The target is the DUF3786 domain-containing protein from Desulfosarcina, and the binder is a 63-residue minibinder. Every gain, loss and null result described here is a computed estimate, as are the structures; none was measured.

Target sequence: MDRRIAFFGKHYSFHADRLVDNLGRGPARAIAELIYHYLTAPQPMSVASDDAWYSFRELRGAGPLTVNFANNTHKTITATFGGDLSALDLSAAKLTGLLESGQGFDRRYRFHAFPEVPLILNYNAADDLFPAQAGLLFHRSIQNLFDIRELFTLGTYLTGRLISSAGHS

Starting binder sequence: MEFTEEELKEIKEFLGQMFPSYSPKVIEKAVELIEEGDALKFYRLILGEDGEEIIEEIEEEEE

Predicted starting complex, target first:
């Protein structure tokens, strides 16, 4: 099997039953498990055309995990970028984030965990009056593919990738 | 840091449930990184591509 998989702009292919990129590096085992699940899922492509986007807390099964999700994503993103939209833009570009506009946020980025699995980051930069705010959104169809633990992992991964390029300590 | 022992235990249980593929030793290291406030090292260990090398070092320690 020589299928190539795009995951947040990184490309993997199978070699000897392992996912590897063009440098021979594989994803973390938690990410590999998620990719394997995606590849074996019976629903290979979403046909949803609506723009229904949900926060993590609106997802089925999220309730008790919501605070931990915010701590591992929204709060880490705002702590890292603050008022520095340029740093956010550079980091988002490394994940092939697509900048959208006109939504009342300082930045609205679309990321593709997989081509059919988008996530949205809405971001307002810190200023003299207000702290920074970040919100991650999942398309409502995502729970046809992934359980809440996997969705937690996707948000956490996106966060880790974003902060890795910010040069923070 | 500013975590109580009970909070650290809750974080450890939470991380073990969210990332069941990792051993208790790896989860304990992840908790230490959270306690130190080292978000980047935490994400590199748990979700980063070089995490497996770090995990091998942790799991080579004798009990």
């Amino acid at each position: 099997m020589d299928r190539r998989i795009a995951f947040f702009g990184k490309h993997y292919s199978f070699h000897a039953d392992r996912l590897v990129d063009n440098l021979g590096r594989g994803p973390a085992r938690a990410i590999a498990e998620l990719i394997y699940h995606y590849l074996t899922a019976p629903q290979p492509m979403s046909v949803a055309s609506d723009d229904a986007w949900y926060s993590f807390r609106e997802l089925r099964g999220a309730g008790p995990l919501t605070v931990n999700f915010a701590n591992n994503t929204h709060k880490t993103i705002t702590a890292t970028f603050g008022g520095d939209l340029s740093a956010l833009d550079l980091s988002a570009a490394k994940l092939t984030g697509l900048l959208e506009s006109g939504q009342g946020f300082d930045r609205r980025y679309r990321f593709h965990a997989f081509p059919e699995v988008p996530l949205i980051l809405n971001y307002n930069a810190a200023d003299d009056l207000f702290p920074a705010q970040a919100g991650l959104l999942f398309h409502r169809s995502i729970q046809n593919l992934f359980d809440i633990r996997e969705l937690f992992t996707l948000g956490t991964y996106l966060t880790g990738r974003l902060i890795s390029s910010a040069g923070h300590s | 840091m500013e975590f109580t022992e009970e909070e650290l235990k809750e974080i450890k249980e939470f991380l073990g449930q969210m990332f069941p593929s990792y051993s208790p030793k790896v989860i304990e290291k992840a908790v230490e990184l959270i306690e130190e406030g080292d978000a980047l090292k935490f994400y590199r260990l748990i979700l980063g591509e070089d995490g497996e090398e770090i995990i091998e070092e942790i799991e080579e320690e004798e009990e």

## Candidate 1: Y22D and Y43H

This candidate combined Y22D, in a loop, with Y43H, on helix 3. It scored below the starting design, which remained the current lead. Y22 had rested against the target's R29 and A30, and D22 kept only a faint contact with R29. At position 43, H43 held the neighbors Y43 had (T156, T159, G160 and I163), as well as the hydrogen bond to the backbone of N72, and it added another to the backbone of T156. The visible loss was therefore at position 22, where the small, charged D probably could not replace the broad aromatic surface of Y. Because the edits came together, the drop cannot be assigned to either one.

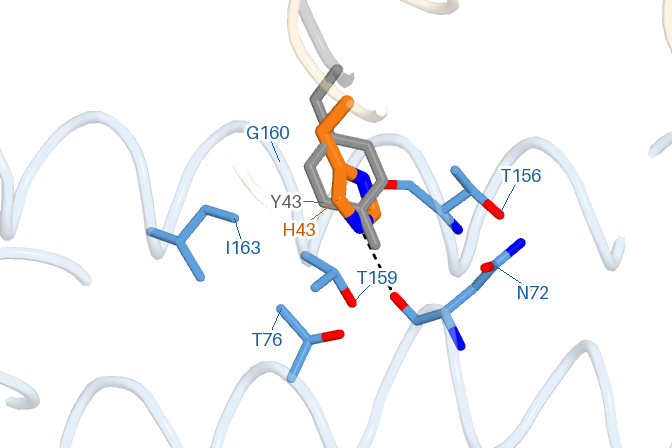
Edit Y43H, with the old side chain in gray, the new one in orange and target residues N72, T76, T156, T159, G160 and I163 in blue. Each close-up shows one of several predicted models, with close polar atoms joined by dashes; some don't hold up in repeat predictions, and the text doesn't count them.

## Candidate 2: L47R and D50S

L47R changed helix 3, and D50S changed the loop that follows it. The modelled interface deteriorated badly, and the current lead stayed in place. L47 had been nestled among the target's I31, T156 and Y157, whereas D50 had no lasting contact with the target. With both edits, the model no longer placed the binder reliably, so there are no new contacts to interpret. A likely reason is that R47 brought a positive charge into a spot that had held a greasy side chain, though D50S was not tested apart from it.

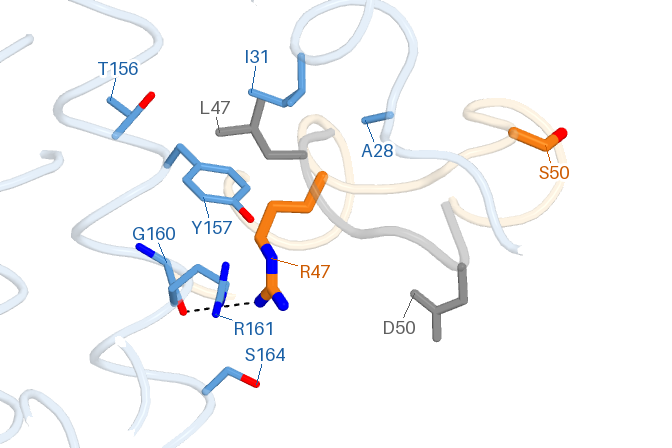
Edits L47R and D50S, shown with target residues A28, I31, T156, Y157, G160, R161 and S164.

## Candidate 3: P20S and Y43I

Here P20S, in the loop after helix 1, was paired with Y43I on helix 3. Predicted affinity fell sharply, and the current lead was kept. P20 had made only a glancing contact with the target's R149, and S20 made none that lasted. The change at position 43 was larger: I43 lost the hydrogen bond to the backbone of N72 and kept only T156 and G160 as neighbors. Elsewhere, F14 lost N68 and E49 lost its salt bridge with R25, while E52 gained contact with R29. Isoleucine has neither the aromatic ring nor the hydroxyl of tyrosine, which may explain part of the fall, but the share due to P20S is unknown.

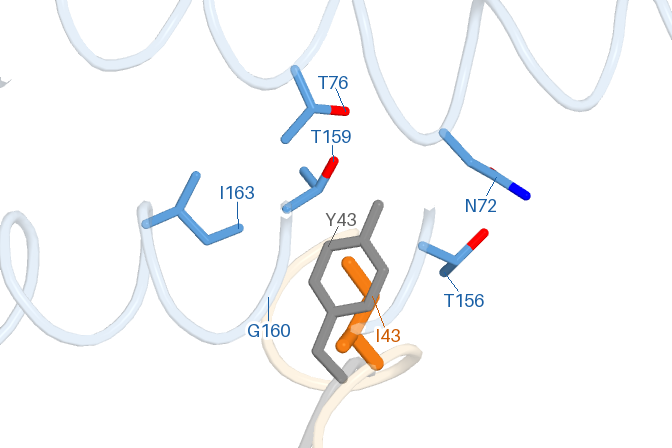
Edit Y43I, shown with target residues N72, T76, T156, T159, G160 and I163.

## Candidate 4: F19N

The single edit F19N, in the loop after helix 1, underperformed the current lead in silico by a wide margin and was not carried forward. F19 had only brushed the target's A30 and T153, yet with N19 the predicted placement of the binder became unreliable. Swapping a large greasy ring for a small polar side chain probably weakened this edge of the interface. Even so, the light contacts F19 made do not account for so large an effect.

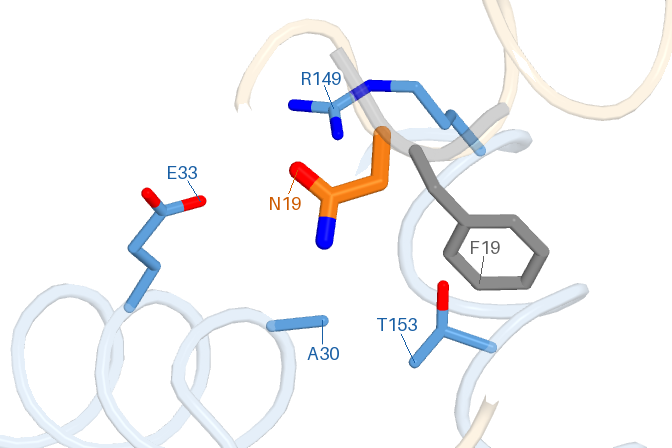
Edit F19N, with the variant laid onto the earlier design's pose beside target residues A30, E33, R149 and T153.

## Candidate 5: F14L and D50P

F14L, on helix 1, came with D50P, in the loop before helix 4. The pair scored below the current lead, which did not change. F14 had lain against the target's L65, N68 and F152; L14 held only L65. P50 gained contact with R25, but its neighbor E49 lost its salt bridge with R25, its hydrogen bond to Y12 and its contact with K10. New contacts from A39, F42 and L47 did not make up the difference. The loss of E49's charged and polar partners is a plausible cause, but the two edits cannot be separated.

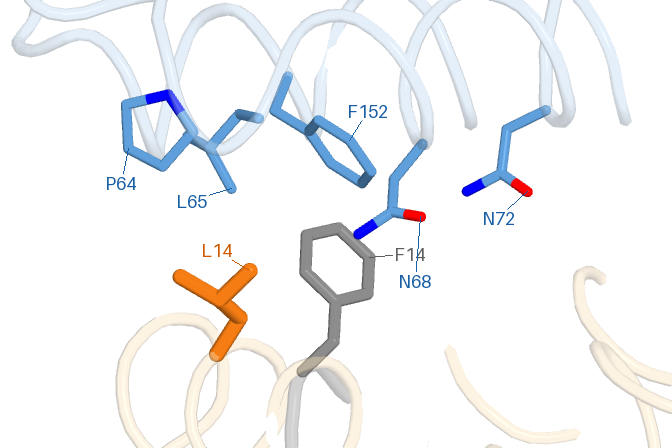
Edit F14L, shown with target residues P64, L65, N68, N72 and F152.

## Candidate 6: M18V and G51S

M18V shortened a side chain on helix 1, and G51S added a small one at the start of helix 4. Predicted affinity rose, and this candidate became the current lead. M18 had touched the target's L65, R149 and F152, while V18 was left with R149 alone. G51 had no lasting contact, but S51 rested against A28, and F19 picked up T153. The serine may have helped by supplying a side chain where glycine has none. The contacts at position 18 do not explain a gain, and neither edit can be credited by itself.

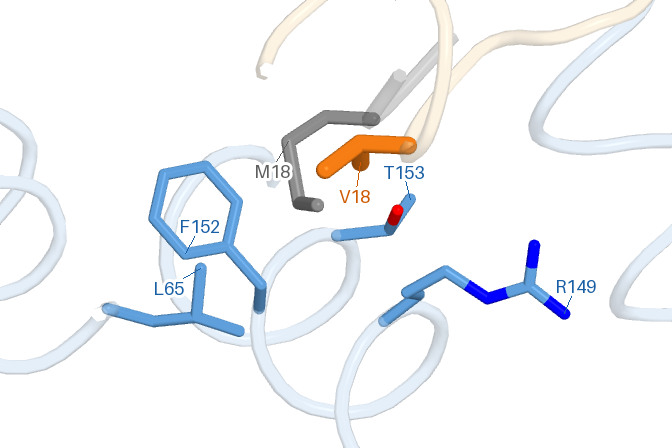
Edit M18V, shown with target residues L65, R149, F152 and T153.

## Candidate 7: S51T

S51T, on helix 4, was tested alone and scored below the current lead, so S51 was retained. The serine had sat against the target's A28, but T51 made only marginal contact with it. E49, nearby in the preceding loop, also lost its hydrogen bond to Y12. Threonine carries one more methyl group than serine, and that extra bulk may have been poorly accommodated here.

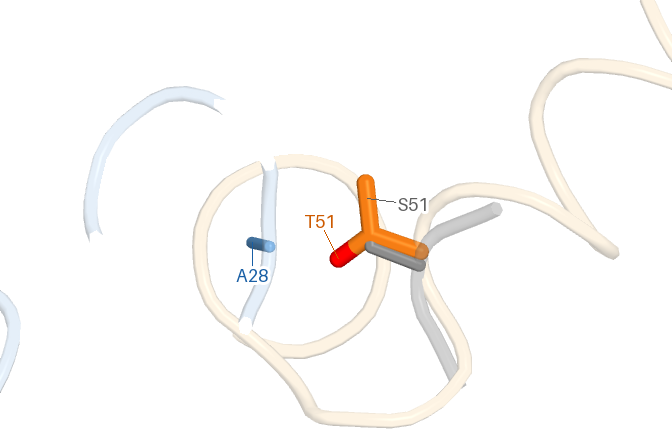
Edit S51T, shown with target residue A28.

## Candidate 8: Y43F and I46L

Both edits in this candidate, Y43F and I46L, were on helix 3. It outperformed the current lead in silico and replaced it. In that lead, Y43 had lain against the target's Y157, G160 and R161 with no hydrogen bond recorded, and F43 kept the same three neighbors. L46 grazed A28 and A30 just as I46 had, while F19 lost T153. Removing a hydroxyl that had no evident partner may have made the ring easier to bury. The contacts themselves hardly changed, however, and the edits were not separated.

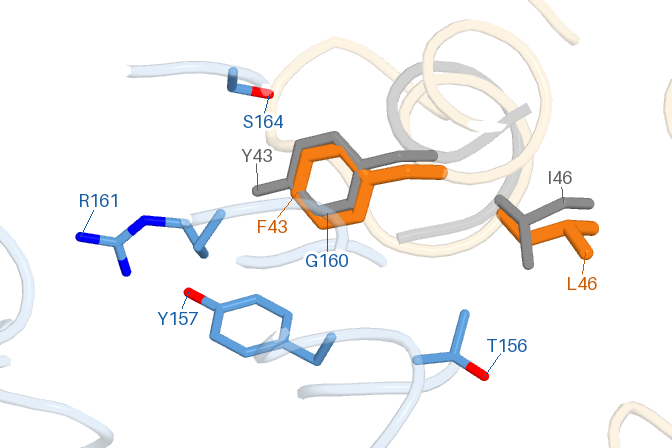
Edits Y43F and I46L, shown with target residues T156, Y157, G160, R161 and S164.

## Candidate 9: F3V and S51T

F3V, near the start of the chain, was joined by S51T on helix 4. The modelled interface deteriorated greatly, and the current lead held. F3 had only skimmed the target's N68, and V3 had no lasting contact. T51 again lost most of the contact that S51 made with A28. S51T had already lowered the score by itself in an earlier background, so it probably contributed here. F3V may have deepened the loss, but it was never tested alone.

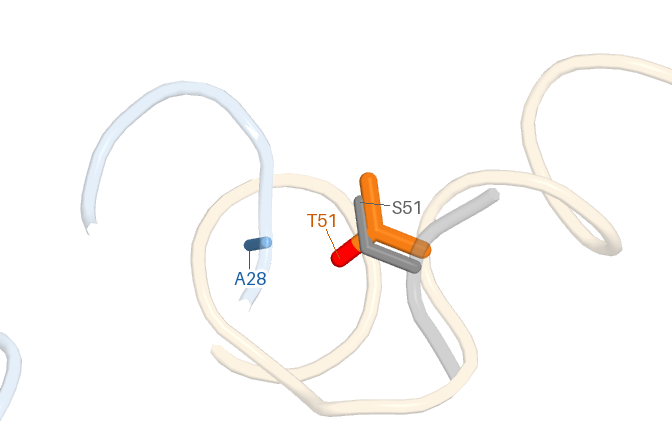
Edit S51T, shown with target residue A28.

## Candidate 10: F14V

F14V, a single edit on helix 1, scored above the current lead and took its place. F14 had been in contact with the target's L65, F69 and F152; V14 kept L65 and F152 and exchanged F69 for N68. Around it, F19 regained T153 and F42 gained N72, while V18 lost R149, A39 lost T76 and L40 lost I163. The compact, greasy valine may simply have fitted better beside L65 and F152 than the bulky ring did. Small size alone is not a sufficient rule, since L14 had appeared in a weaker candidate, although D50P accompanied it there.

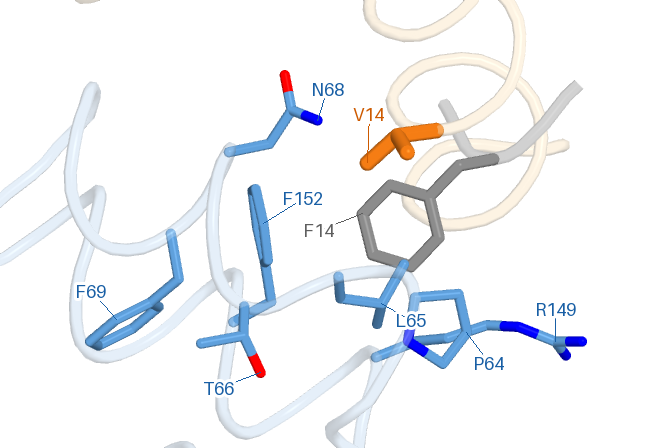
Edit F14V, shown with target residues P64, L65, T66, N68, F69, R149 and F152.

## Candidate 11: A39M

The edit A39M, on helix 3, left predicted affinity essentially unchanged, and the current lead stayed as it was. A39 had just reached the target's T76 and I163. The longer M39 lay against N72 and T76, and L40 gained I163. Added contact did not translate into a better score, perhaps because holding a flexible side chain in place offset the benefit.

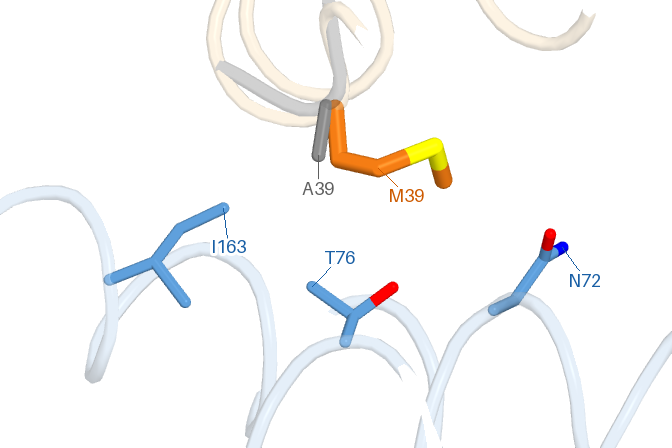
Edit A39M, shown with target residues N72, T76 and I163.

## Candidate 12: L46R and I55P

L46R, on helix 3, was combined with I55P, on helix 4. This candidate fell far below the current lead in silico and was dropped. L46 had lightly touched the target's A28 and A30, and I55 had lightly touched R29. With the edits in place, the binder had no dependable predicted position. Proline tends to disrupt a helix, which may have contributed, but the effect of the charged R46 cannot be told apart from it.

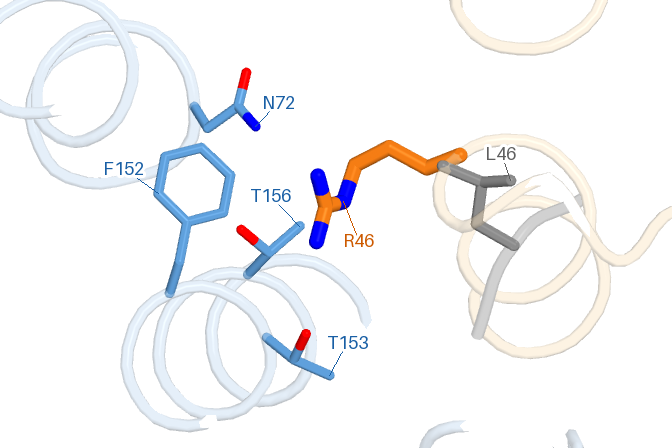
Edit L46R, shown with target residues N72, F152, T153 and T156.

## Candidate 13: Q17E and A39M

Q17E, on helix 1, was tested together with A39M, on helix 3. The score was level with that of the current lead, which was retained. Q17 had made a hydrogen bond to the target's R149 through its own backbone; E17 lost that bond but lay against R149 instead. M39 again reached N72 and T76. V18 gained R149 and L40 gained I163, while E52 lost some of its contact with R29. The attraction between an acidic side chain and R149 may have balanced the lost hydrogen bond.

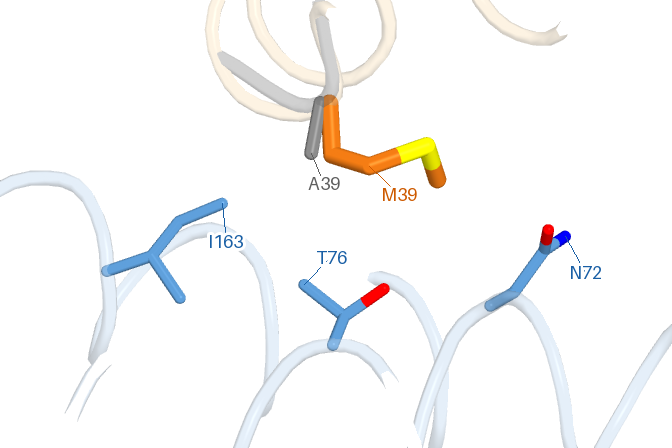
Edit A39M in the candidate that also carried Q17E, shown with target residues N72, T76 and I163.

## Candidate 14: A39M and I54N

This candidate paired A39M, on helix 3, with I54N, on helix 4. Predicted affinity held steady, and the current lead did not change. M39 made the same contacts with the target's N72 and T76 as before, V18 gained R149 and L40 gained I163. Neither I54 nor N54 had a lasting contact with the target, which fits the lack of any clear effect from that polar swap.

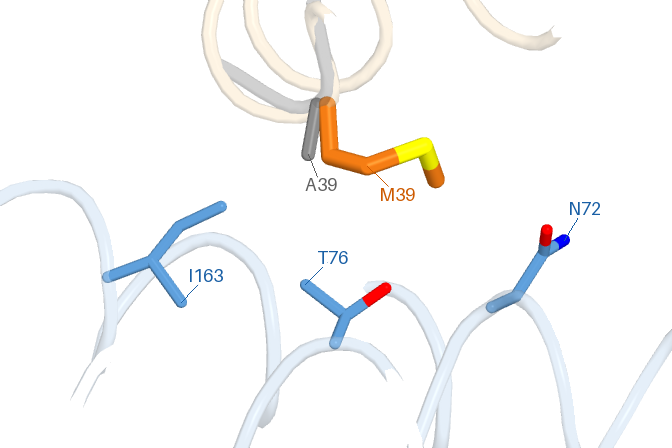
Edit A39M in the candidate that also carried I54N, shown with target residues N72, T76 and I163.

## Candidate 15: Q17E

Tested alone on helix 1, Q17E performed about as well in silico as the current lead, and Q17 was kept. The backbone hydrogen bond from Q17 to the target's R149 again gave way to side-chain contact between E17 and R149. One favorable interaction seems to have been traded for another of similar predicted worth.

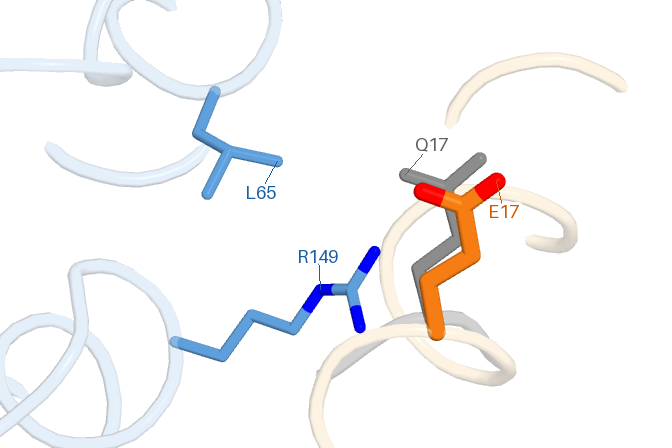
Edit Q17E, shown with target residues L65 and R149.

## Candidate 16: V18L

V18L, a single edit on helix 1, caused the modelled interface to deteriorate, and V18 stayed in the current lead. V18 had rested against the target's L65 and F152. L18 kept F152 and gained R149 but lost L65. The disturbance spread, as V14 lost F152 and F42 lost N72. The larger leucine probably crowded a spot that valine filled more neatly.

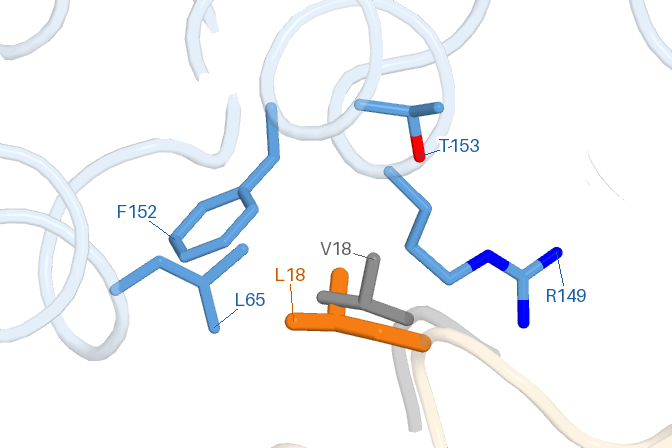
Edit V18L, shown with target residues L65, R149, F152 and T153.

## Candidate 17: E35A and A39M

E35A, on helix 2, accompanied A39M, on helix 3. The result was practically indistinguishable from the current lead, which remained. Position 35 had no lasting contact with the target before or after the edit, so a small effect there is unsurprising. M39 once more met N72 and T76, and L40 gained I163, while E52 lost some contact with R29.

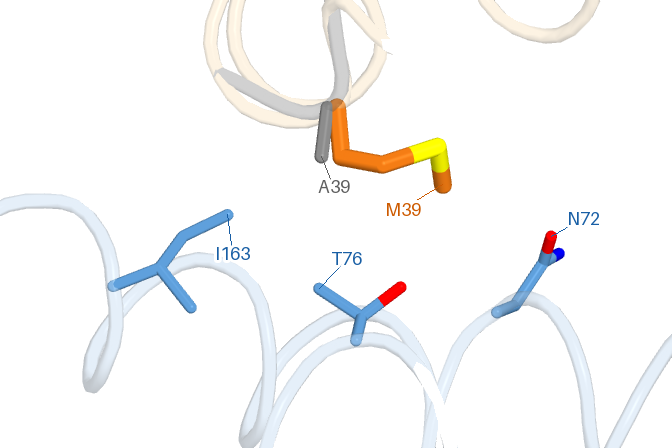
Edit A39M in the candidate that also carried E35A, shown with target residues N72, T76 and I163.

## Candidate 18: F3Y and I55V

F3Y, near the start of the chain, was combined with I55V, on helix 4. Predicted affinity was about the same, and the current lead was kept. F3 had skimmed the target's N71, a contact Y3 did not keep, while V55 touched R29 as lightly as I55 had. E52 gained a hydrogen bond to the backbone of R29, but Y22 lost its contact with A30 and its hydrogen bond to that residue's backbone. These opposing changes may have roughly cancelled out.

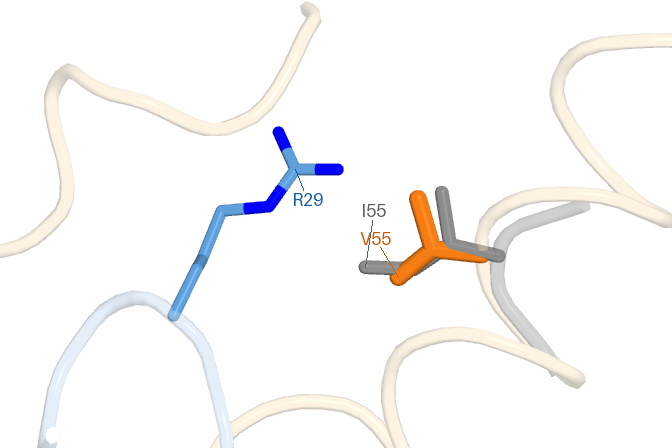
Edit I55V, shown with target residue R29.

## Candidate 19: F3Y and I58V

F3Y appeared again, this time with I58V on helix 4. The candidate matched the current lead in silico without surpassing it, so no edit was carried forward. Y3 again lost the slight contact with the target's N71, position 58 had no lasting contact in either form, and E52 lost some contact with R29. Both edits kept a greasy character at positions with little or no contact, which may be why the prediction hardly moved.

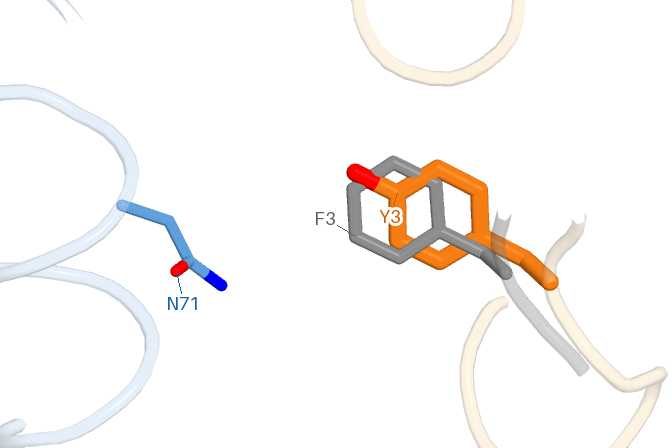
Edit F3Y, shown with target residue N71.

## The final design

The best design overall was candidate 10, which carried F14V, M18V, Y43F, I46L and G51S. Its predicted affinity was far above that of the starting design, and its modelled interface was confident.

Final binder sequence: MEFTEEELKEIKEVLGQVFPSYSPKVIEKAVELIEEGDALKFFRLLLGEDSEEIIEEIEEEEE

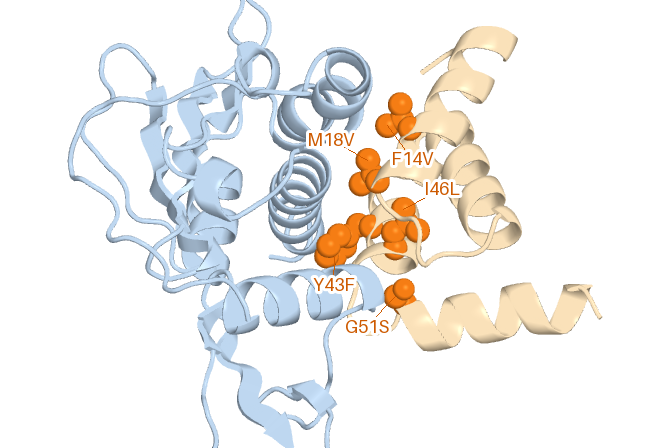
The whole final complex, with the target in pale blue, the binder in pale orange and the side chains that differ from the start as orange spheres.

## What this target wants from a binder

The predictions favor compact, greasy side chains on helix 1 facing the target's L65 and F152. Valine did best at both 14 and 18: F14V helped on its own, and V18L hurt on its own. On helix 3, L47 sits among I31, T156 and Y157, and a greasy residue looks preferable there, since L47R was part of a failed pair. Position 43, beside Y157, G160 and R161, appears to suit an aromatic residue, with F the best seen. That lesson is tentative, because every edit there had a companion.

The target's basic residues call for acidic partners. E49 forms salt bridges with K10 and R25, despite the like charge of nearby D21, and E52 pairs with R29. Neither glutamate was edited, so their value is inferred from the contacts. Near A28, position 51 favors small S over T. In the loop after helix 1, F19 should stay large and greasy, as N19 was strongly unfavorable.

Positions 17 and 39 tolerated the edits tested, and contacts gained by M39 brought no predicted benefit. The changes to avoid are arginine at 46 or 47 and proline at 55, with the caution that each was tested only in a pair.